A proline in a loop just past the end of a strand marks this site on the endonuclease/exonuclease/phosphatase domain-containing protein of Hibiscus trionum. Around it lie phenylalanines, valines and backbone groups open to hydrogen bonding. The binder is a nanobody of 121 residues. Every structure here is modelled, and every statement about binding is a prediction from those models, not a measurement.

The target sequence, possibly one domain of the protein, is: MNSLLICWNVRGLGKPEKVRAVTKVVKSKKAKMAFLQESKMSLFAPSLIKRLKGRLFSECVFSPSVGASGGLISLWDGNFFRVRSSMVTDRWIGLVGLFVSCSSECLLINLYAPNDLPSRKRVFEEISEFIV

The starting nanobody is: QVQLVETGGGSVQAGDSLTLSCAASERTSGIYVMGWYRQVPGKEREPVAALFIRSGKANYADSVEGRFTISRDNAKNTMYLRMSSLKPEDTAVYYCAALKLSLHGSDRDYWGQGTQVTVSS

This is the structural model for those sequences.
């Protein structure tokens, strides 16, 4: 049985053709999770979220795009991965949970690292503190 | 069900300061982002500021960076937007918003009714 997590820097979801491209790929690959970066989504957009979820994903968490952050969207099938806790920042979304088929807890991270070194170090420090 | 109520809007002169408040109706466990958005008639709502609750990190739209400060009083379930050096271009309806992680790990958003800010030159 194949399990697929897709990570994709989409560089904006404002254009309908980009949304169609993303949904086509996740559907054709039967993805169980999709972590999208640079969504440029500043508002909760129910119709966009519904389209991205399709029939594949029951769950969605996003980090809104404000200022220098480009926005993040994490989508997943709740029958595949069950979340117990989460962390949302402007540069990363962390999900702590269980793959339904196994007993170990996992941390999954959707990350959009900043380009400059000081900001990158800060982000990795935040992630390290969350793990501990 | 979270309800958000904005207060503090009004009419001021260019260069003045104004502080908006956003009170939540109940303790807000599961809210991970709170923010301010604004809307000018005929245009889409645009982001002004967002506060990431667990990290305390604040992000601002370029147009307000350095002039506006978002903050939160955890004890009061209240978020603030301190607006200084106001410009006529800041005239808008300001909305408080919150994102809450639902029971099944999905996002939900909550919005206030909006408060008018008018800045005269």
């Amino acid at each position: 049985m194949n399990s697929l997590l897709i990570c994709w820097n989409v560089r904006g979801l404002g254009k309908p053709e980009k949304v169609r491209a993303v949904t086509k790929v996740v559907k054709s690959k039967k993805a169980k999770m999709a972590f999208l970066q640079e969504s440029k989504m500043s508002l909760f957009a129910p119709s966009l979220i519904k389209r991205l979820k399709g029939r594949l994903f029951s769950e969605c968490v996003f980090s809104p795009s404000v200022g220098a952050s480009g926005g993040l969207i994490s989508l997943w099938d709740g029958n595949f991965f069950r979340v117990r806790s989460s962390m949302v920042t402007d540069r990363w979304i962390g999900l702590v949970g269980l793959f339904v088929s196994c007993s170990s807890e996992c941390l999954l991270i959707n990350l959009y690292a900043p380009n400059d070194l000081p900001s990158r170090k800060r982000v990795f420090e935040e992630i390290s503190e969350f793990i501990v | 069900q979270v309800q958000l109520v904005e207060t503090g809007g009004g009419s001021v002169q260019a260069g003045d300061s104004l502080t908006l408040s956003c009170a939540a109706s109940e303790r807000t466990s599961g809210i991970y982002v709170m923010g301010w958005y604004r809307q000018v008639p005929g245009k889409e709502r645009e982001p002004v500021a967002a506060l990431f609750i667990r990290s305390g990190k604040a992000n601002y739209a370029d147009s307000v960076e350095g002039r506006f400060t978002i903050s939160r009083d955890n004890a009061k379930n209240t978020m603030y937007l301190r607006m200084s050096s106001l410009k006529p271009e800041d005239t808008a309806v300001y909305y408080c918003a919150a994102l809450k992680l639902s029971l099944h790990g999905s996002d939900r958003d909550y919005w206030g009714q909006g408060t008018q800010v008018t800045v005269s030159s």

Numbering runs sequentially along each chain and follows no antibody scheme. All three CDR loops and several framework residues meet the target at the outset. Each variant makes one substitution in the best design so far.

Y32S, in CDR1, leaves predicted affinity about the same. The tyrosine rests against target V61 and V88 and hydrogen-bonds to the F62 backbone, whereas serine keeps only V88. Binder D107 also loses its bond to that backbone. These losses appear tolerable, but the substitution is not kept.

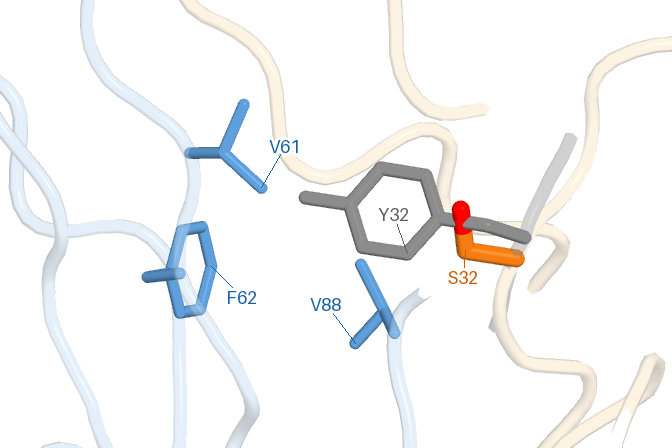
Y32S beside target V61, F62 and V88, with the old side chain gray, the new one orange and target residues blue. Here and below, any dashes link polar atoms that lie close in one sampled model; the discussion ignores those that don't recur across predictions.

With F52L, in CDR2, predicted affinity falls sharply. Phenylalanine spans target P64, V88, T89 and D90, while leucine reaches only the last two. The pose shifts, and binder P47, A50 and N59 lose interactions with target V66, suggesting that the ring helps seat the neighbouring surface.

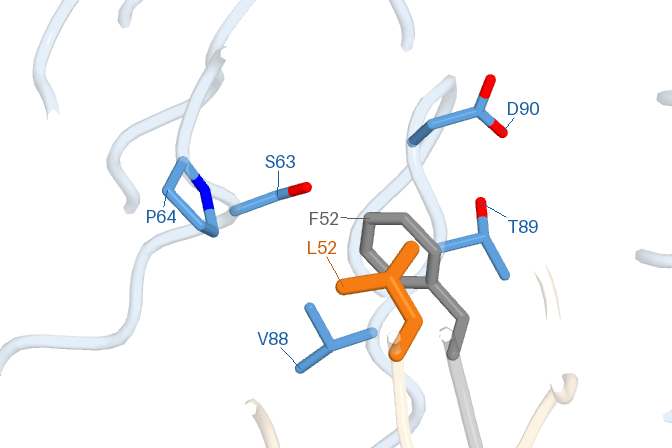
F52L among target P64, V88, T89 and D90.

L99N, in CDR3, lowers predicted affinity. Leucine lies against target F62 and P64, but asparagine only grazes F44 and F62. A polar amide is probably a poor partner for these nonpolar rings.

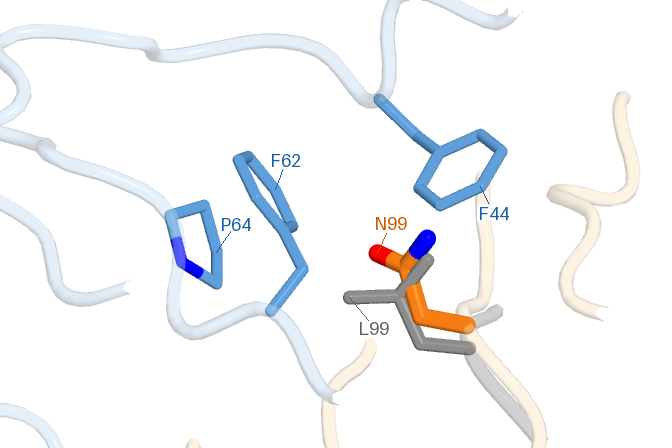
L99N near target F44, F62 and P64.

Further along CDR3, D109G makes little difference to predicted affinity and is set aside. The aspartate's contact with target F44 nearly vanishes with glycine, so it seems to contribute little.

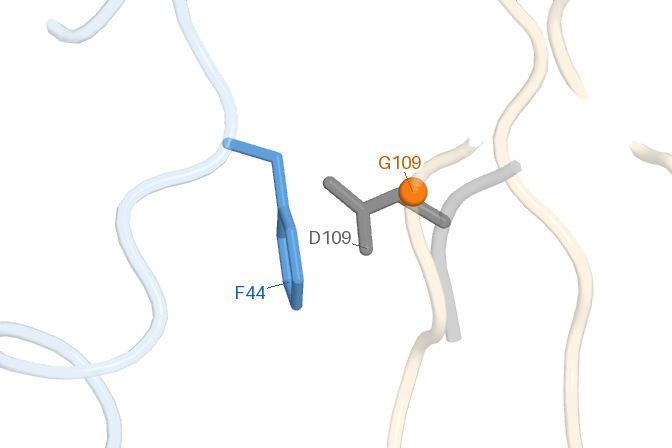
D109G next to target F44.

F52S brings a large fall in predicted affinity. Of the four target residues the ring covers, serine only brushes P64. The nanobody settles differently, making some new contacts while its Y37 loses a hydrogen bond to target S42 and contact with L43. A small polar group apparently cannot hold the original arrangement.

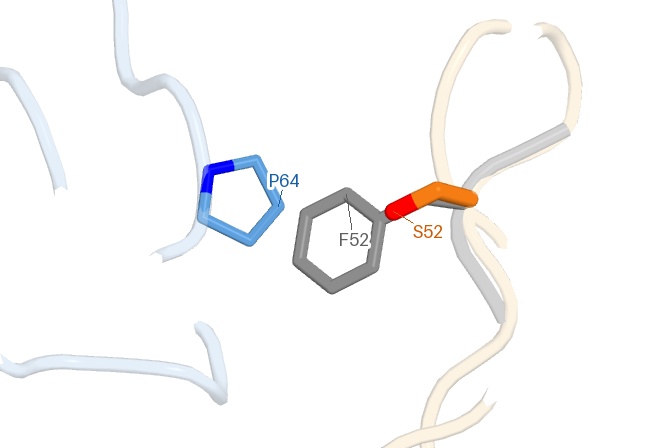
F52S near target P64, with the old binder laid onto the new pose.

For D109M, predicted affinity holds steady. Methionine retains target F44 and adds L43, but the extra nonpolar contact brings no evident benefit, and aspartate stays.

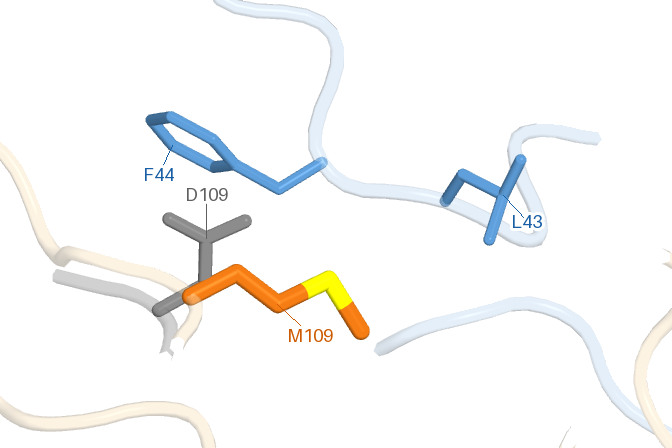
D109M beside target L43 and F44.

With V33I, in CDR1, predicted affinity falls. Both side chains touch target P64, but binder L99 loses its contact with that proline once isoleucine is present. The added carbon may crowd a spot that two binder loops share.

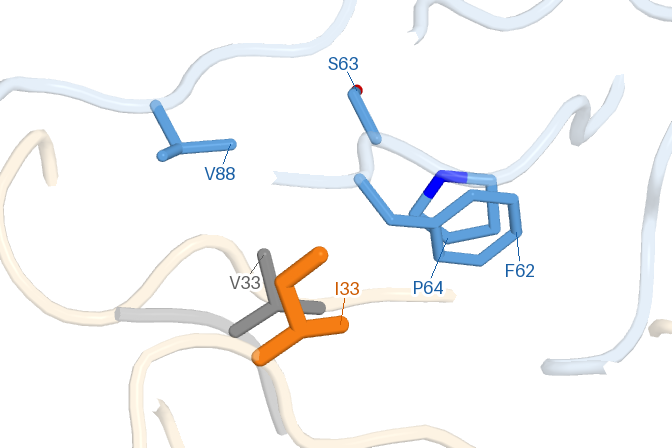
V33I near target F62, S63, P64 and V88.

F52M lowers predicted affinity greatly. Methionine keeps target P64 but gives up V88, T89 and D90, and binder P47, A50 and N59 again lose interactions with target V66. Hydrophobic character alone seems insufficient, since a flexible chain lacks the broad face of a ring.

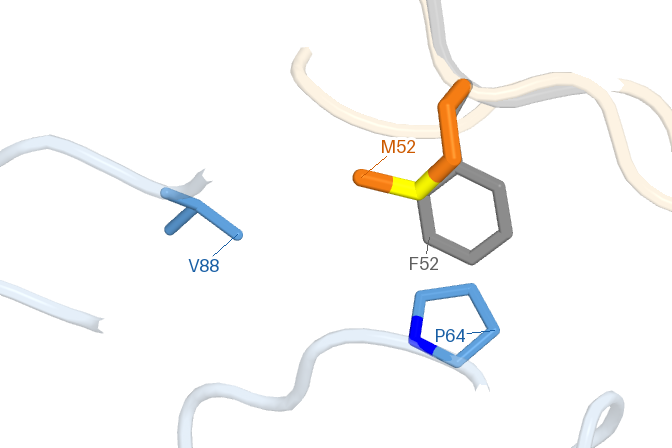
F52M near target P64 and V88, with the old binder laid onto the new pose.

With D107S, in CDR3, predicted affinity rises. Aspartate touches target F44 and V61 and hydrogen-bonds to the F62 backbone. Serine keeps that bond, lies against F62 and adds a backbone-to-backbone hydrogen bond with target C60. The smaller, uncharged residue plausibly lets the loop fit closer to this strand, although contacts elsewhere also rearrange. This variant replaces the starting nanobody as the best design so far.

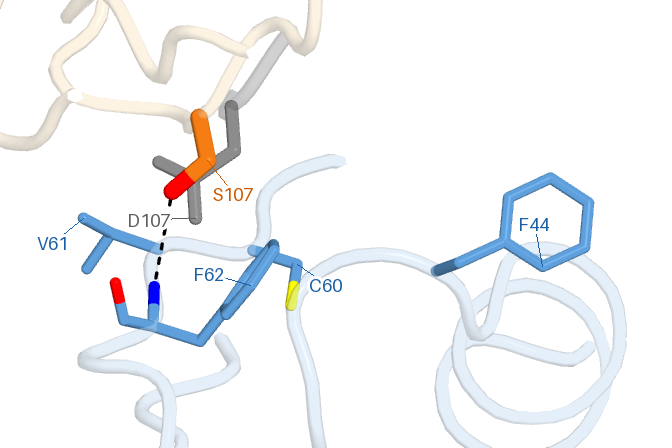
D107S alongside target F44, C60, V61 and F62.

R54Y, in CDR2, raises predicted affinity further. In this background arginine touches only target M87, while tyrosine meets both M87 and W92. An aromatic ring probably suits this methionine and tryptophan better than a charged chain does. Other contacts shift too, with binder A50 regaining target V66. R54Y+D107S is carried forward.

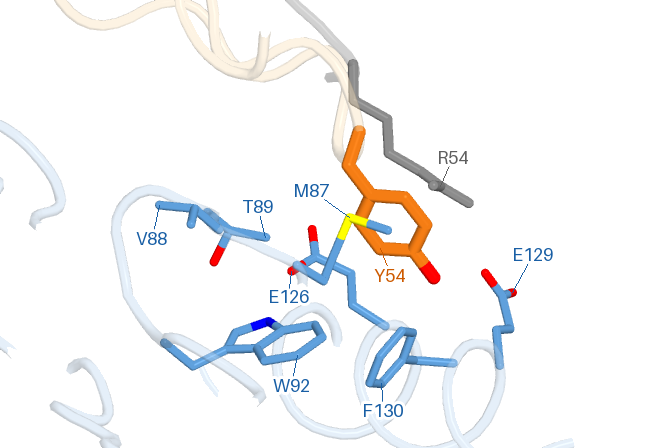
R54Y among target M87, W92, E126 and F130.

Under L99T, predicted affinity falls. Threonine keeps the leucine's contact with target F62 but misses P64, and new contacts elsewhere do not compensate. As with asparagine, the likely problem is a more polar side chain that fails to bridge the two rings.

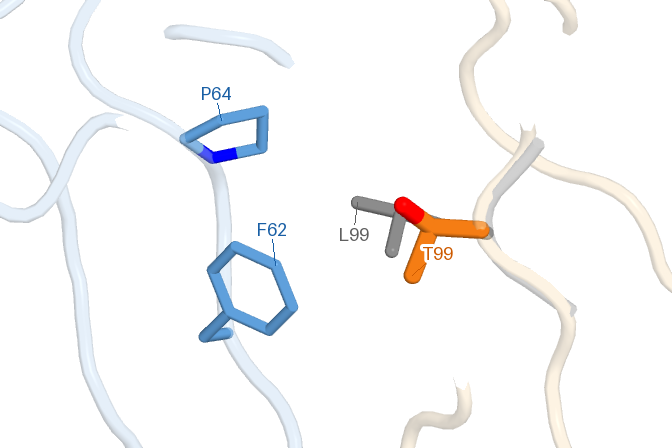
L99T beside target F62 and P64.

S106L, in CDR3, reduces predicted affinity. Serine hydrogen-bonds to target E59 and the C60 backbone, whereas leucine merely leans on E59. Trading two hydrogen bonds for hydrocarbon beside an acidic residue is the probable cost.

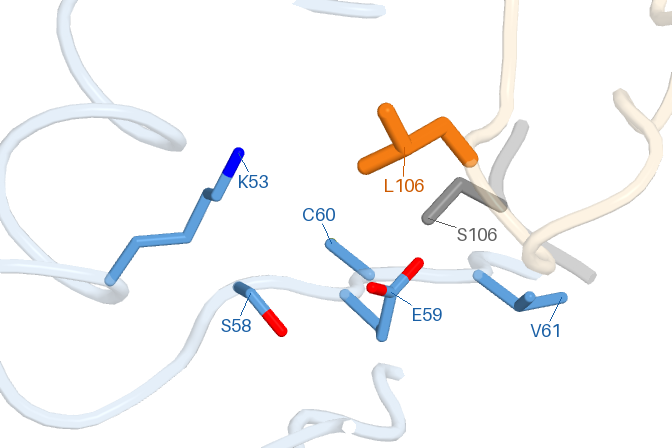
S106L near target E59, C60 and V61.

F52W leaves predicted affinity essentially level. Tryptophan preserves the phenylalanine's contacts with target P64, T89 and D90, adds V66 and V88, and hydrogen-bonds to S63 and the T89 backbone. Its tolerance supports a need for an aromatic ring, though the contacts do not explain why the additions yield no gain. Phenylalanine is retained.

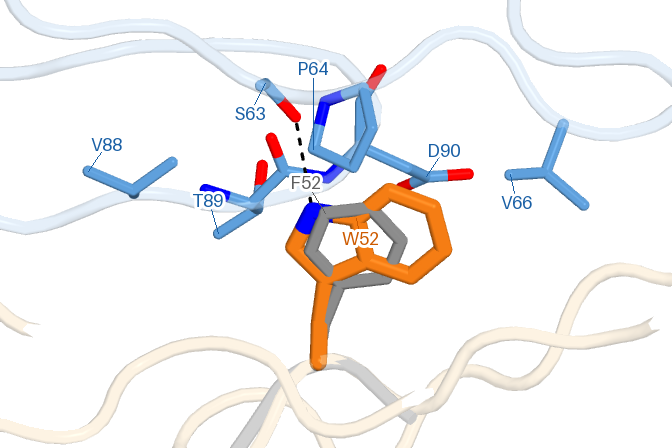
F52W among target S63, P64, V66, V88, T89 and D90.

With D109Y, predicted affinity falls. Tyrosine leaves target F44 for L43 and F62 and bonds to the L43 backbone. Meanwhile binder Y37 switches its hydrogen bond from target S42 to L43, and binder R45 and A50 lose contacts. Since glycine and methionine are tolerated in the starting design, the bulky ring may be disturbing its neighbours.

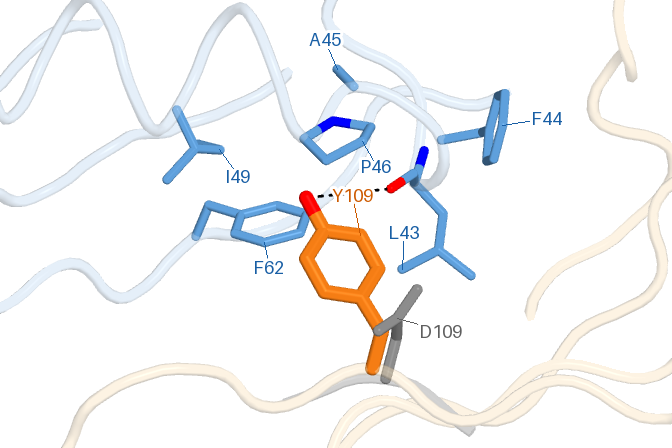
D109Y near target L43, F44 and F62.

G56Q, in CDR2, has no appreciable effect on predicted affinity and is not adopted. Neither residue makes lasting contact with the target, so the added side chain presumably has nothing to engage.

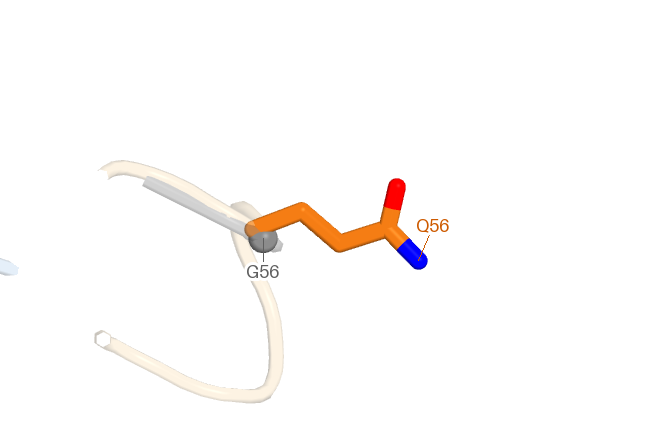
G56Q, with no target residue close enough to be drawn.

After K57H, predicted affinity is likewise about unchanged. The lysine's salt bridge to target D90 gives way to a hydrogen bond and packing between histidine and target R122, while binder Y54 loses target W92. Gains and losses may cancel, and lysine remains.

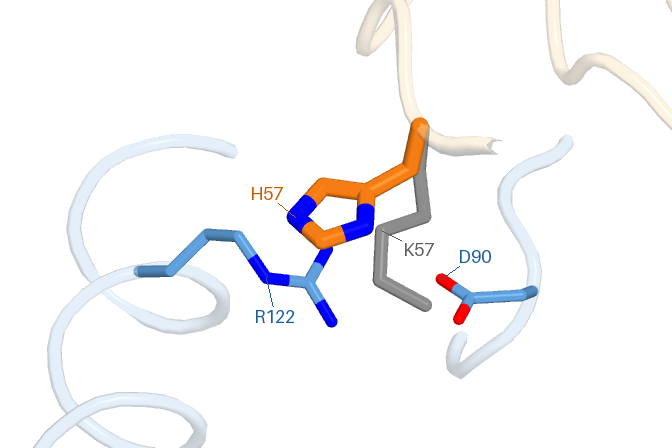
K57H with target D90 and R122.

S107A lowers predicted affinity. Alanine keeps the backbone bond to target C60 and touches V61 and F62, but loses the F44 contact and the hydrogen bond to the F62 backbone. Serine's value therefore appears to involve its hydroxyl as well as its small size.

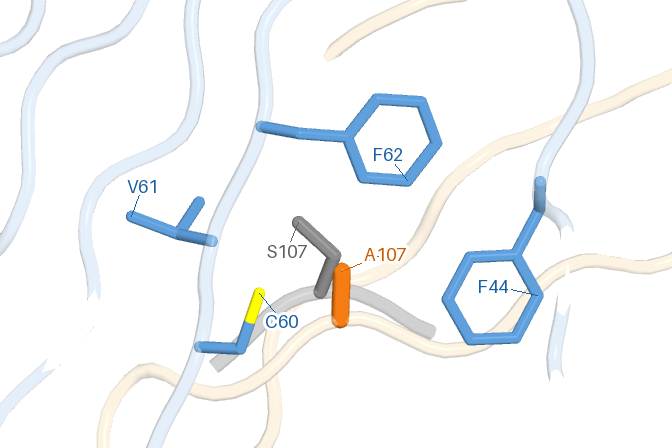
S107A alongside target F44, C60, V61 and F62.

With Y54L, predicted affinity falls. Leucine retains target M87 but, like arginine, does not reach W92, and several contacts elsewhere rearrange. The ring's size and shape probably matter, although K57H suggests that the W92 contact is not the whole explanation.

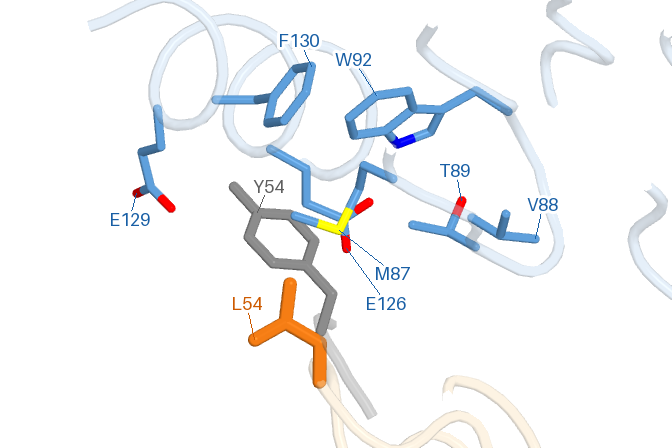
Y54L among target M87, W92, E126 and F130.

The best design overall is R54Y+D107S, with a confidently modelled interface and a predicted affinity far above that of the starting nanobody. Its sequence is: QVQLVETGGGSVQAGDSLTLSCAASERTSGIYVMGWYRQVPGKEREPVAALFIYSGKANYADSVEGRFTISRDNAKNTMYLRMSSLKPEDTAVYYCAALKLSLHGSSRDYWGQGTQVTVSS

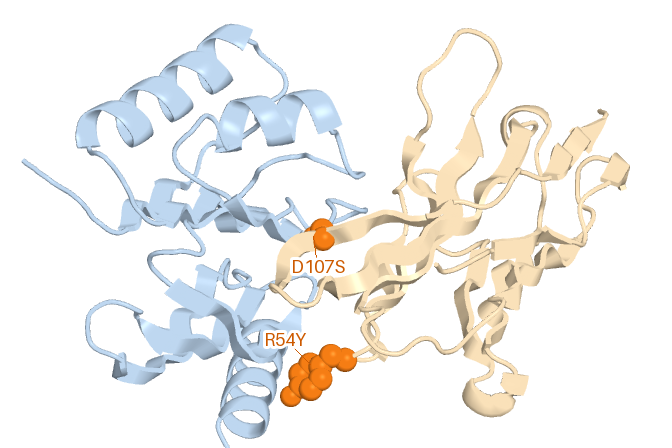
The whole final complex, with the target pale blue, the binder pale orange and the R54Y+D107S side chains as orange spheres.

The predictions favor a binder that fits nonpolar side chains closely around target P64. This means an aromatic ring at binder position 52, either phenylalanine or tryptophan, valine at 33, and leucine at 99 to bridge target F62 and P64. Tyrosine at binder position 54 extends this surface to target M87 and W92. Along the target strand from E59 to F62, the preference is for small hydrogen-bonding residues, supplied by serines at binder positions 106 and 107.

The models disfavor a nonaromatic residue at binder position 52 most strongly. They also count against isoleucine at 33, leucine or arginine at 54, polar replacements at 99, loss of either serine hydroxyl, and tyrosine at 109. Binder positions 32, 56 and 57 tolerate the substitutions tried, as 109 tolerates glycine and methionine, and added contacts alone do not reliably raise predicted affinity.